Designing a nanobody against a DUF5071 domain

This site poses a problem of mixed chemistry: charged and greasy side chains sit side by side on helices and their connecting loops, and a binder that covers them must replace the water it strips from polar groups. The target is a DUF5071 domain-containing protein from Bacillales, and the binder is a 119-residue nanobody, numbered sequentially along its chain. Every structure and effect described here is a prediction, with no binding measurements behind it.

Target sequence: MDHLREYLPKDKHDFESVAVLKGLEREKITELIPNLLEWLRDMNWPIAAEIARLLLRYPEEVIPHLWMVLRSGDEIWKYWCLEYLVGELPRIHFLVFKEELERIANQPTRGEELEEVHSAARRVLEFFGTN

Starting nanobody: EVQLLESGGGLVQPGGSLRLSCAASGRTISGSSMAWFRQAPGKERELVSEITRNGSIAYADSVKGRFTISRDNSKNTLYLQMNSLKPEDTAVYYCNAARRTPSGRSEYWGQGTLVTVSS

Computed backbone of the complex, before any changes:
């Protein structure tokens, strides 16, 4: 665990570390998923989009951690993870989230409404809505 | 406009292999999520495998470890390698392409190719 943390980006401009992460073994990268998801708290960070694309290589493995984000109190983090991860998942894995996205879109909590999480959920549902 | 043409279906014995191809024309597949569906007689069409525009790959549980989806953007072609085939894999297999559009989603289907797994 601690030896894997040296692979994590050192700051928001550390594209070199992101390039190294792209070459790691599946076993190593999947242990780092919770740490990598932290970079999606603000998609204005320069490396955030690259990290999101990296995580999409592991769509099944990211699902439990996406549920952790969805159950968190960080509505901005939820917004970005819906927009950049859930909406880009294979159809099979998107279906795991469909019921919760419908809840967010139609019965948002106050925080989800204030941070536009319901709007993000609607956009994702619309993309998959021609099932 | 995307046109999809499947090939590679046929009759095979249990345990055998087939490789399905789906040639796309009209537009490149690199911007689309590509999928294989199948429909057995009397059953609903089911998703078998998908490769997204970002390269994410997923399989239905019933085919994991036996089927491999891939695509070749230079040939504008989607593939499904099917190994260790079982009688329950017998179905018409359909190629599917889905693309984001300003109006939501465009979806295209091939005409299908029959796979029969029988001794």
């Amino acid at each position: 665990m601690d030896h894997l943390r040296e692979y994590l980006p050192k700051d928001k401009h550390d594209f070199e570390s992101v390039a190294v992460l792209k070459g790691l073994e599946r076993e190593k990268i999947t242990e780092l998923i919770p740490n990598l998801l932290e970079w999606l708290r603000d998609m204005n960070w320069p490396i955030a989009a690259e990290i999101a694309r990296l995580l999409l290589r592991y769509p099944e493995e990211v699902i439990p951690h996406l549920w952790m984000v969805l159950r968190s109190g960080d509505e901005i983090w939820k917004y970005w993870c819906l927009e950049y991860l859930v909406g880009e998942l294979p159809r099979i894995h998107f279906l795991v989230f469909k019921e919760e996205l419908e809840r967010i879109a139609n019965q948002p909590t106050r925080g989800e409404e204030l941070e536009e999480v319901h709007s993000a959920a609607r956009r994702v549902l619309e993309f998959f809505g021609t099932n | 406009e995307v046109q999809l043409l499947e090939s590679g279906g046929g009759l095979v014995q249990p345990g055998g292999s087939l490789r399905l191809s789906c040639a796309a024309s009209g537009r490149t597949i690199s911007g689309s999520s590509m999928a294989w569906f199948r429909q057995a007689p009397g059953k609903e069409r089911e998703l078998v495998s998908e490769i997204t525009r970002n390269g994410s790959i997923a399989y239905a549980d019933s085919v994991k470890g036996r089927f491999t989806i891939s695509r070749d953007n230079s040939k504008n072609t989607l593939y499904l390698q099917m190994n260790s085939l079982k009688p329950e894999d017998t179905a018409v297999y359909y190629c599917n392409a889905a693309r984001r559009t300003p109006s939501g989603r465009s979806e295209y289907w091939g005409q299908g190719t029959l796979v029969t797994v029988s001794s």

In the starting model, the binder's E50, N96 and E107 surround target R91. CDR2 lies across target L56, E88 and P90, while CDR3 reaches target F127. Edits always refer to the binder, and each mutant is built on and compared with the current lead, initially the starting nanobody.

R100V, in CDR3, is predicted to be very harmful. The arginine hydrogen-bonds to the backbone of target G87 and packs against target F127, whereas the mutant has no reliable docking position. Valine is short and has no side-chain donor, so it probably cannot fill this double role.

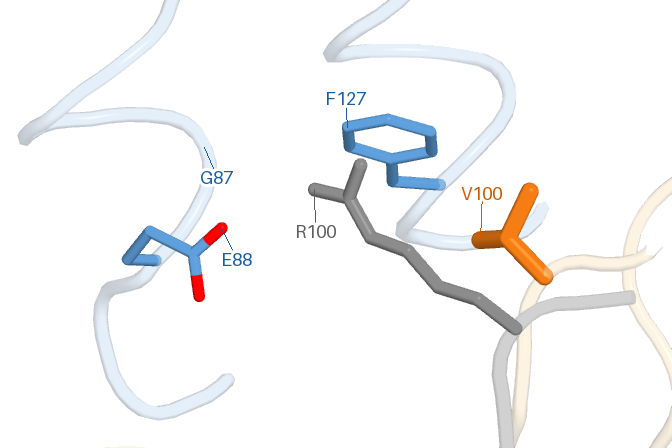
R100V near target G87, E88 and F127, with the old side chain gray, the new one orange and target residues blue. Dashes in these pictures mark polar contacts in a single prediction; a bond that most other predictions lack is treated as absent in the text.

For S56Y, in CDR2, the predicted effect is strongly negative. The serine hydrogen-bonds to the backbone of target L56 and rests on target P90. With tyrosine, the binder's placement becomes uncertain, perhaps because this spot suits only a compact hydrogen-bonding residue.

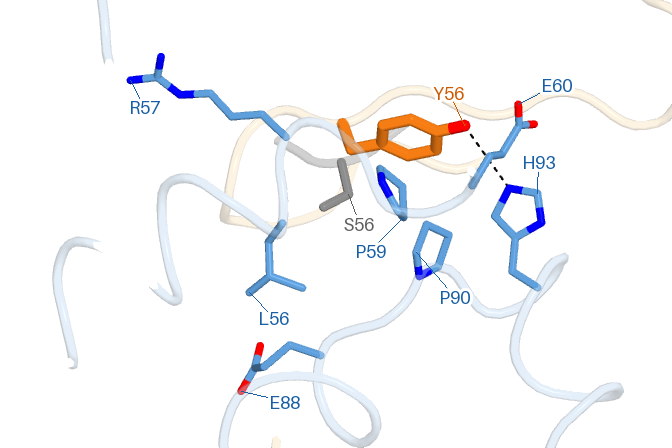
S56Y with target L56, E88, P90 and their neighbours.

S103G, in CDR3, gives a predicted gain and becomes the current lead. Neither residue touches the target steadily, so contacts do not explain the result. Glycine may let the loop adopt a more comfortable backbone shape.

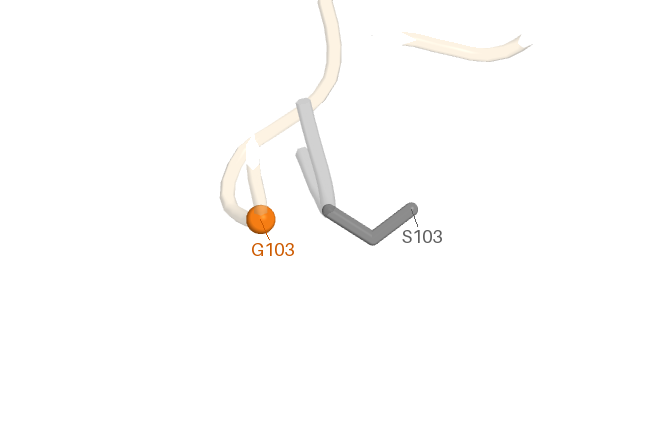
S103G, with no target residue close enough to be drawn.

With R105N, also in CDR3, predicted affinity decreases. The arginine lies near the like-charged target R91, but it packs on target F127 and hydrogen-bonds to that residue's backbone and to target T130. Asparagine keeps the packing and bonds to the backbone of target E126 instead. The lost bonds seem to outweigh any relief of repulsion, and the edit is dropped.

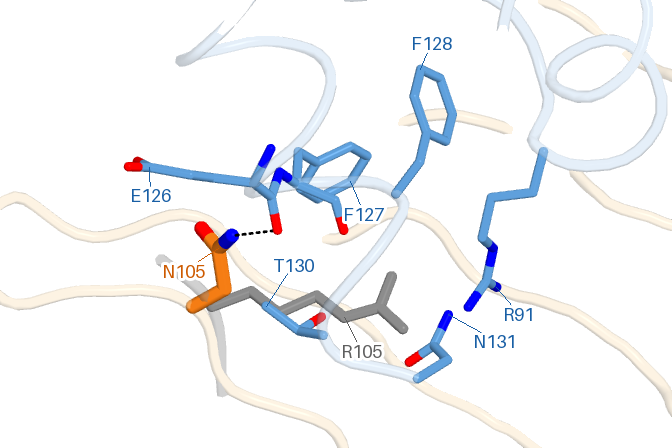
R105N with target R91, E126, F127, T130 and nearby residues.

The CDR2 pair E50D/S56P brings a large predicted loss. In the current lead, E50 packs on target P90 and R91 and bonds to the latter's backbone, while S56 bonds to the backbone of target L56. The mutant cannot be placed with confidence. Aspartate shortens the reach and proline removes the hydroxyl while stiffening the loop, so either could be responsible.

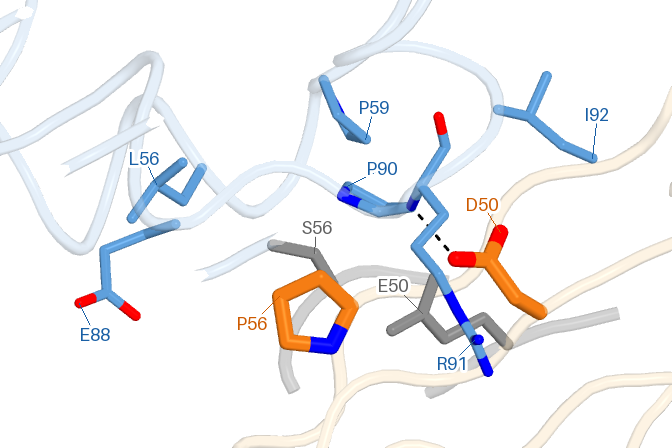
E50D/S56P with target L56, P90, R91 and surrounding residues.

N54L, in CDR2, is predicted to be helpful and is carried forward. Asparagine packs on target L56 and hydrogen-bonds to target E88. Leucine gives up that bond and packs on both, and the binder's S56 now also leans on target L56. Nonpolar contact appears to be worth more here than a hydrogen bond that water could equally supply.

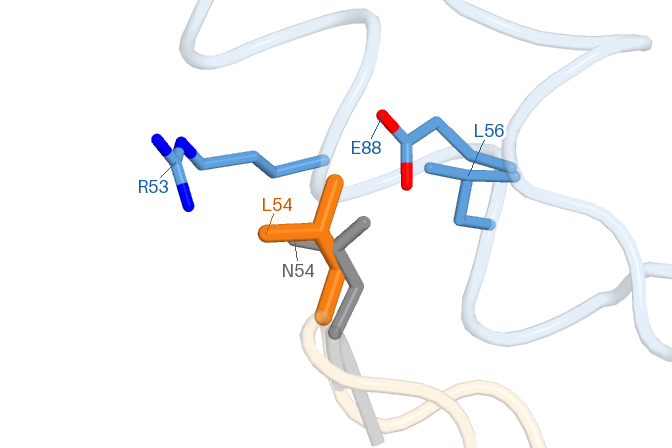
N54L beside target R53, L56 and E88.

Predicted affinity increases with S32F/A98R, and both edits join the current lead. Position 32, in CDR1, makes no steady target contact before or after. In CDR3, where alanine also made none, R98 packs on target R91 and F127 and bonds to the F127 backbone, despite sharing the charge of target R91. The binder's F37 loses its packing on target R91, and S56 its packing on target L56. The new contacts point to R98, but neither edit is tested alone.

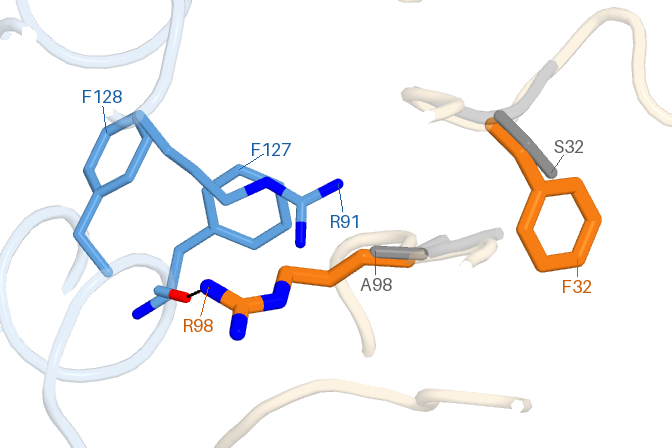
S32F/A98R with target R91, F127 and F128.

R105N, repeated on this background, has a strongly negative predicted effect. Here the arginine hydrogen-bonds to target N131 and the backbone of target F127 and G129. Asparagine still packs on target F127 but trades those bonds for the backbone of target E126, which probably loosens the hold on the target's C-terminal end.

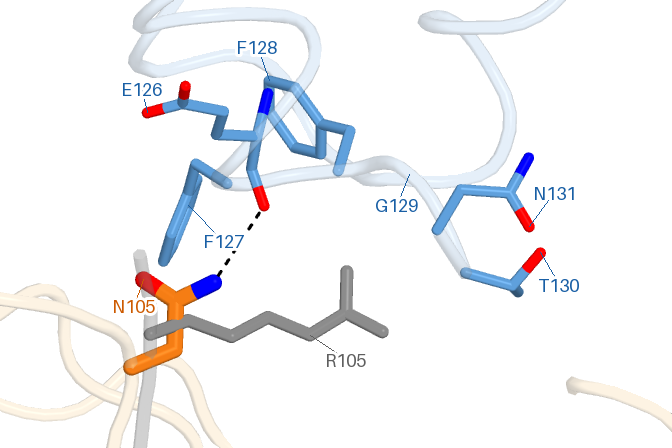
R105N along the target stretch from E126 to N131.

E50N is predicted to be very harmful. The glutamate packs on target P90 and R91, bonding to the R91 backbone and forming a salt bridge with its side chain. The shorter, neutral asparagine leaves no dependable model of the complex, suggesting that charge, reach or both are needed.

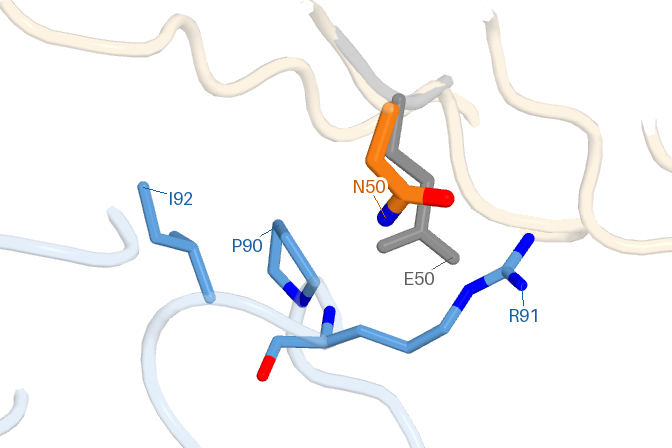
E50N laid onto the earlier design's pose, with target P90, R91 and I92.

R53I/L54F/R99Q/R100L produces a large predicted loss. The edits remove the salt bridge from binder R53 to target E88 and the bonds from R100 to the backbone of target G87 and R123. They also enlarge L54 and replace R99, which only grazes target F127. No convincing binding mode remains. The blame cannot be divided, though losing R100 echoes R100V.

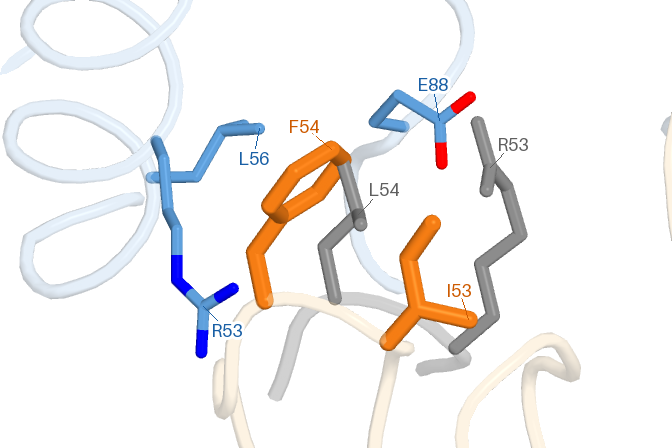
The R53I and L54F edits with target R53, L56 and E88.

With A35V/L54Y/R98N/R100L, predicted affinity decreases sharply. V35, in CDR1, loses alanine's faint contact with target R91, while Y54 adds packing on target R53. N98 merely brushes target F127, and L100 packs on it without arginine's backbone bonds. Elsewhere, the binder's E50 loses its salt bridge to target R91 and N96 its hydrogen bond. Extra packing apparently cannot make up for the lost polar network, although no single edit is isolated.

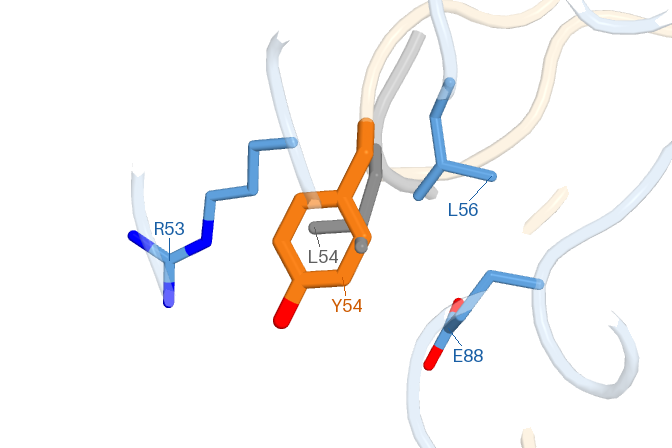
The L54Y edit against target R53, L56 and E88.

For S33D, in CDR1, the predicted effect is large and negative. Serine and aspartate both make only glancing contact with target R91 and F127, and the binder's S56 regains its packing on target L56, so contacts offer no explanation. One possibility is that the carboxylate is shielded from water without finding a partner.

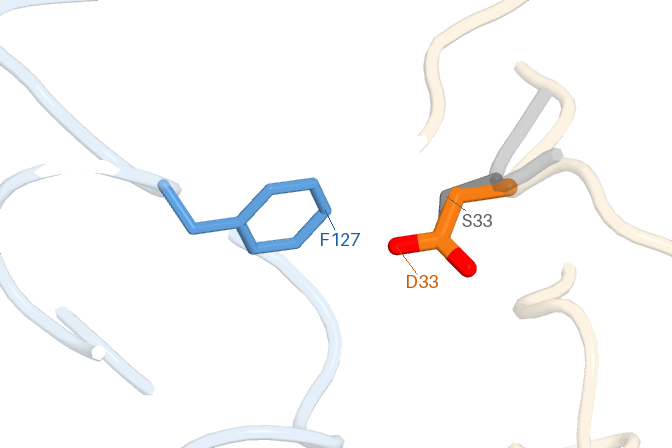
S33D near target F127.

T101V/P102E/R105N/S106A, all in CDR3, is predicted to be helpful and becomes the current lead. Positions 101, 102 and 106 have no steady target contact before or after. This time N105 preserves the arginine's packing on target F127 and its bonds to target N131 and the backbone of target F127 and G129. The binder's R98 gains a bond to the backbone of target F128. The neighbouring edits may reshape the loop so that asparagine fits, but the gain belongs to the set as a whole.

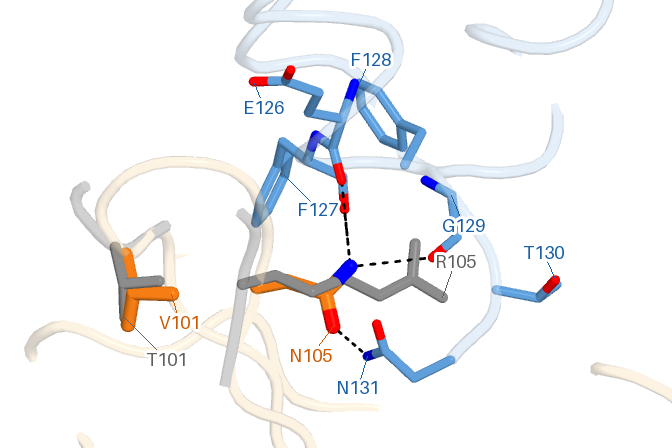
The T101V and R105N edits with target E126 through N131.

A large predicted loss follows from E50Y/A58M/R100M/N105Y. The binder moves to a different position. Y50 leaves target P90 and R91 for target R53 and Y84, and residue 58, in CDR2, leaves target P90 for target M43, A49 and Y84. M100 lands on target L56, E88 and P90, and Y105 on target R57. These residues now only pack, suggesting that the polar contacts they replace help fix the binder's orientation.

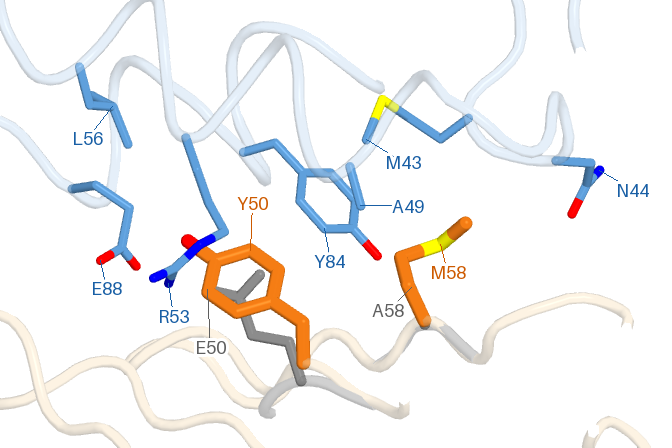
E50Y and A58M with the old binder laid onto the new pose, near target M43, A49, R53 and Y84.

T52P, in CDR2, is predicted to be harmful. Both residues pack on target P90, but the binder's E50 salt bridge and N96 hydrogen bond to target R91 disappear, as does the packing of framework L47 on target I92. Proline may distort the backbone that positions these groups.

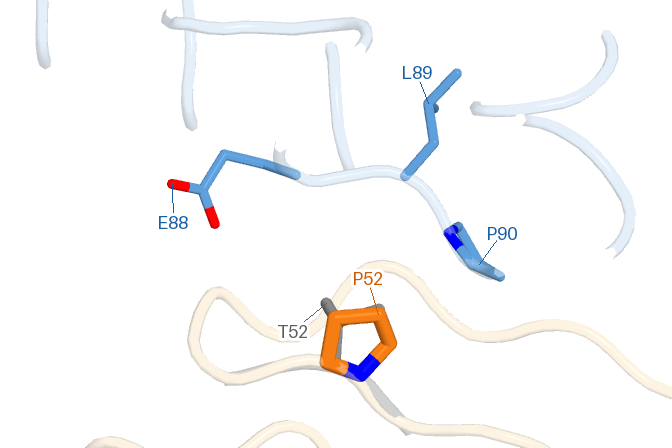
T52P beside target E88, L89 and P90.

The best design overall carries S32F/N54L/A98R/T101V/P102E/S103G/R105N/S106A. It has a confidently modelled interface and a large predicted gain over the start.

Final nanobody: EVQLLESGGGLVQPGGSLRLSCAASGRTISGFSMAWFRQAPGKERELVSEITRLGSIAYADSVKGRFTISRDNSKNTLYLQMNSLKPEDTAVYYCNARRRVEGGNAEYWGQGTLVTVSS

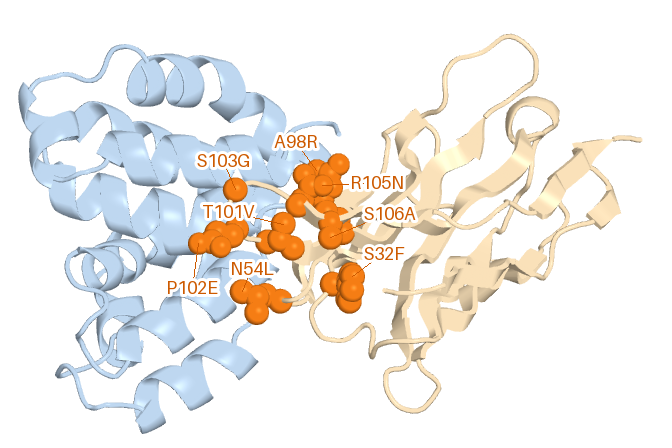
The final complex, with the target pale blue, the binder pale orange and side chains that differ from the start as orange spheres.

For this target, the predictions favor a polar cradle around target R91, built from glutamate at binder position 50 with N96 and E107. At target F127, they favor side chains that both pack and hydrogen-bond to the nearby backbone: arginine at binder position 100, probably arginine at 98, and at 105 either arginine or, with the accompanying loop edits, asparagine. Along target L56, E88 and P90, they favor leucine at binder position 54 and the small hydroxyl residues T52 and S56. Salt bridges from binder R53 to target E88 and binder K64 to target E60 persist, though neither is tested alone. Away from the target, glycine is favored at binder position 103.

The binder changes to avoid, by these predictions, are nonpolar replacements for R100, loss of the glutamate at 50, tyrosine at 56, proline at 52 and aspartate at 33. An edit within CDR3 is best judged together with its neighbours, since the same asparagine at 105 appears in both predicted losses and a predicted gain.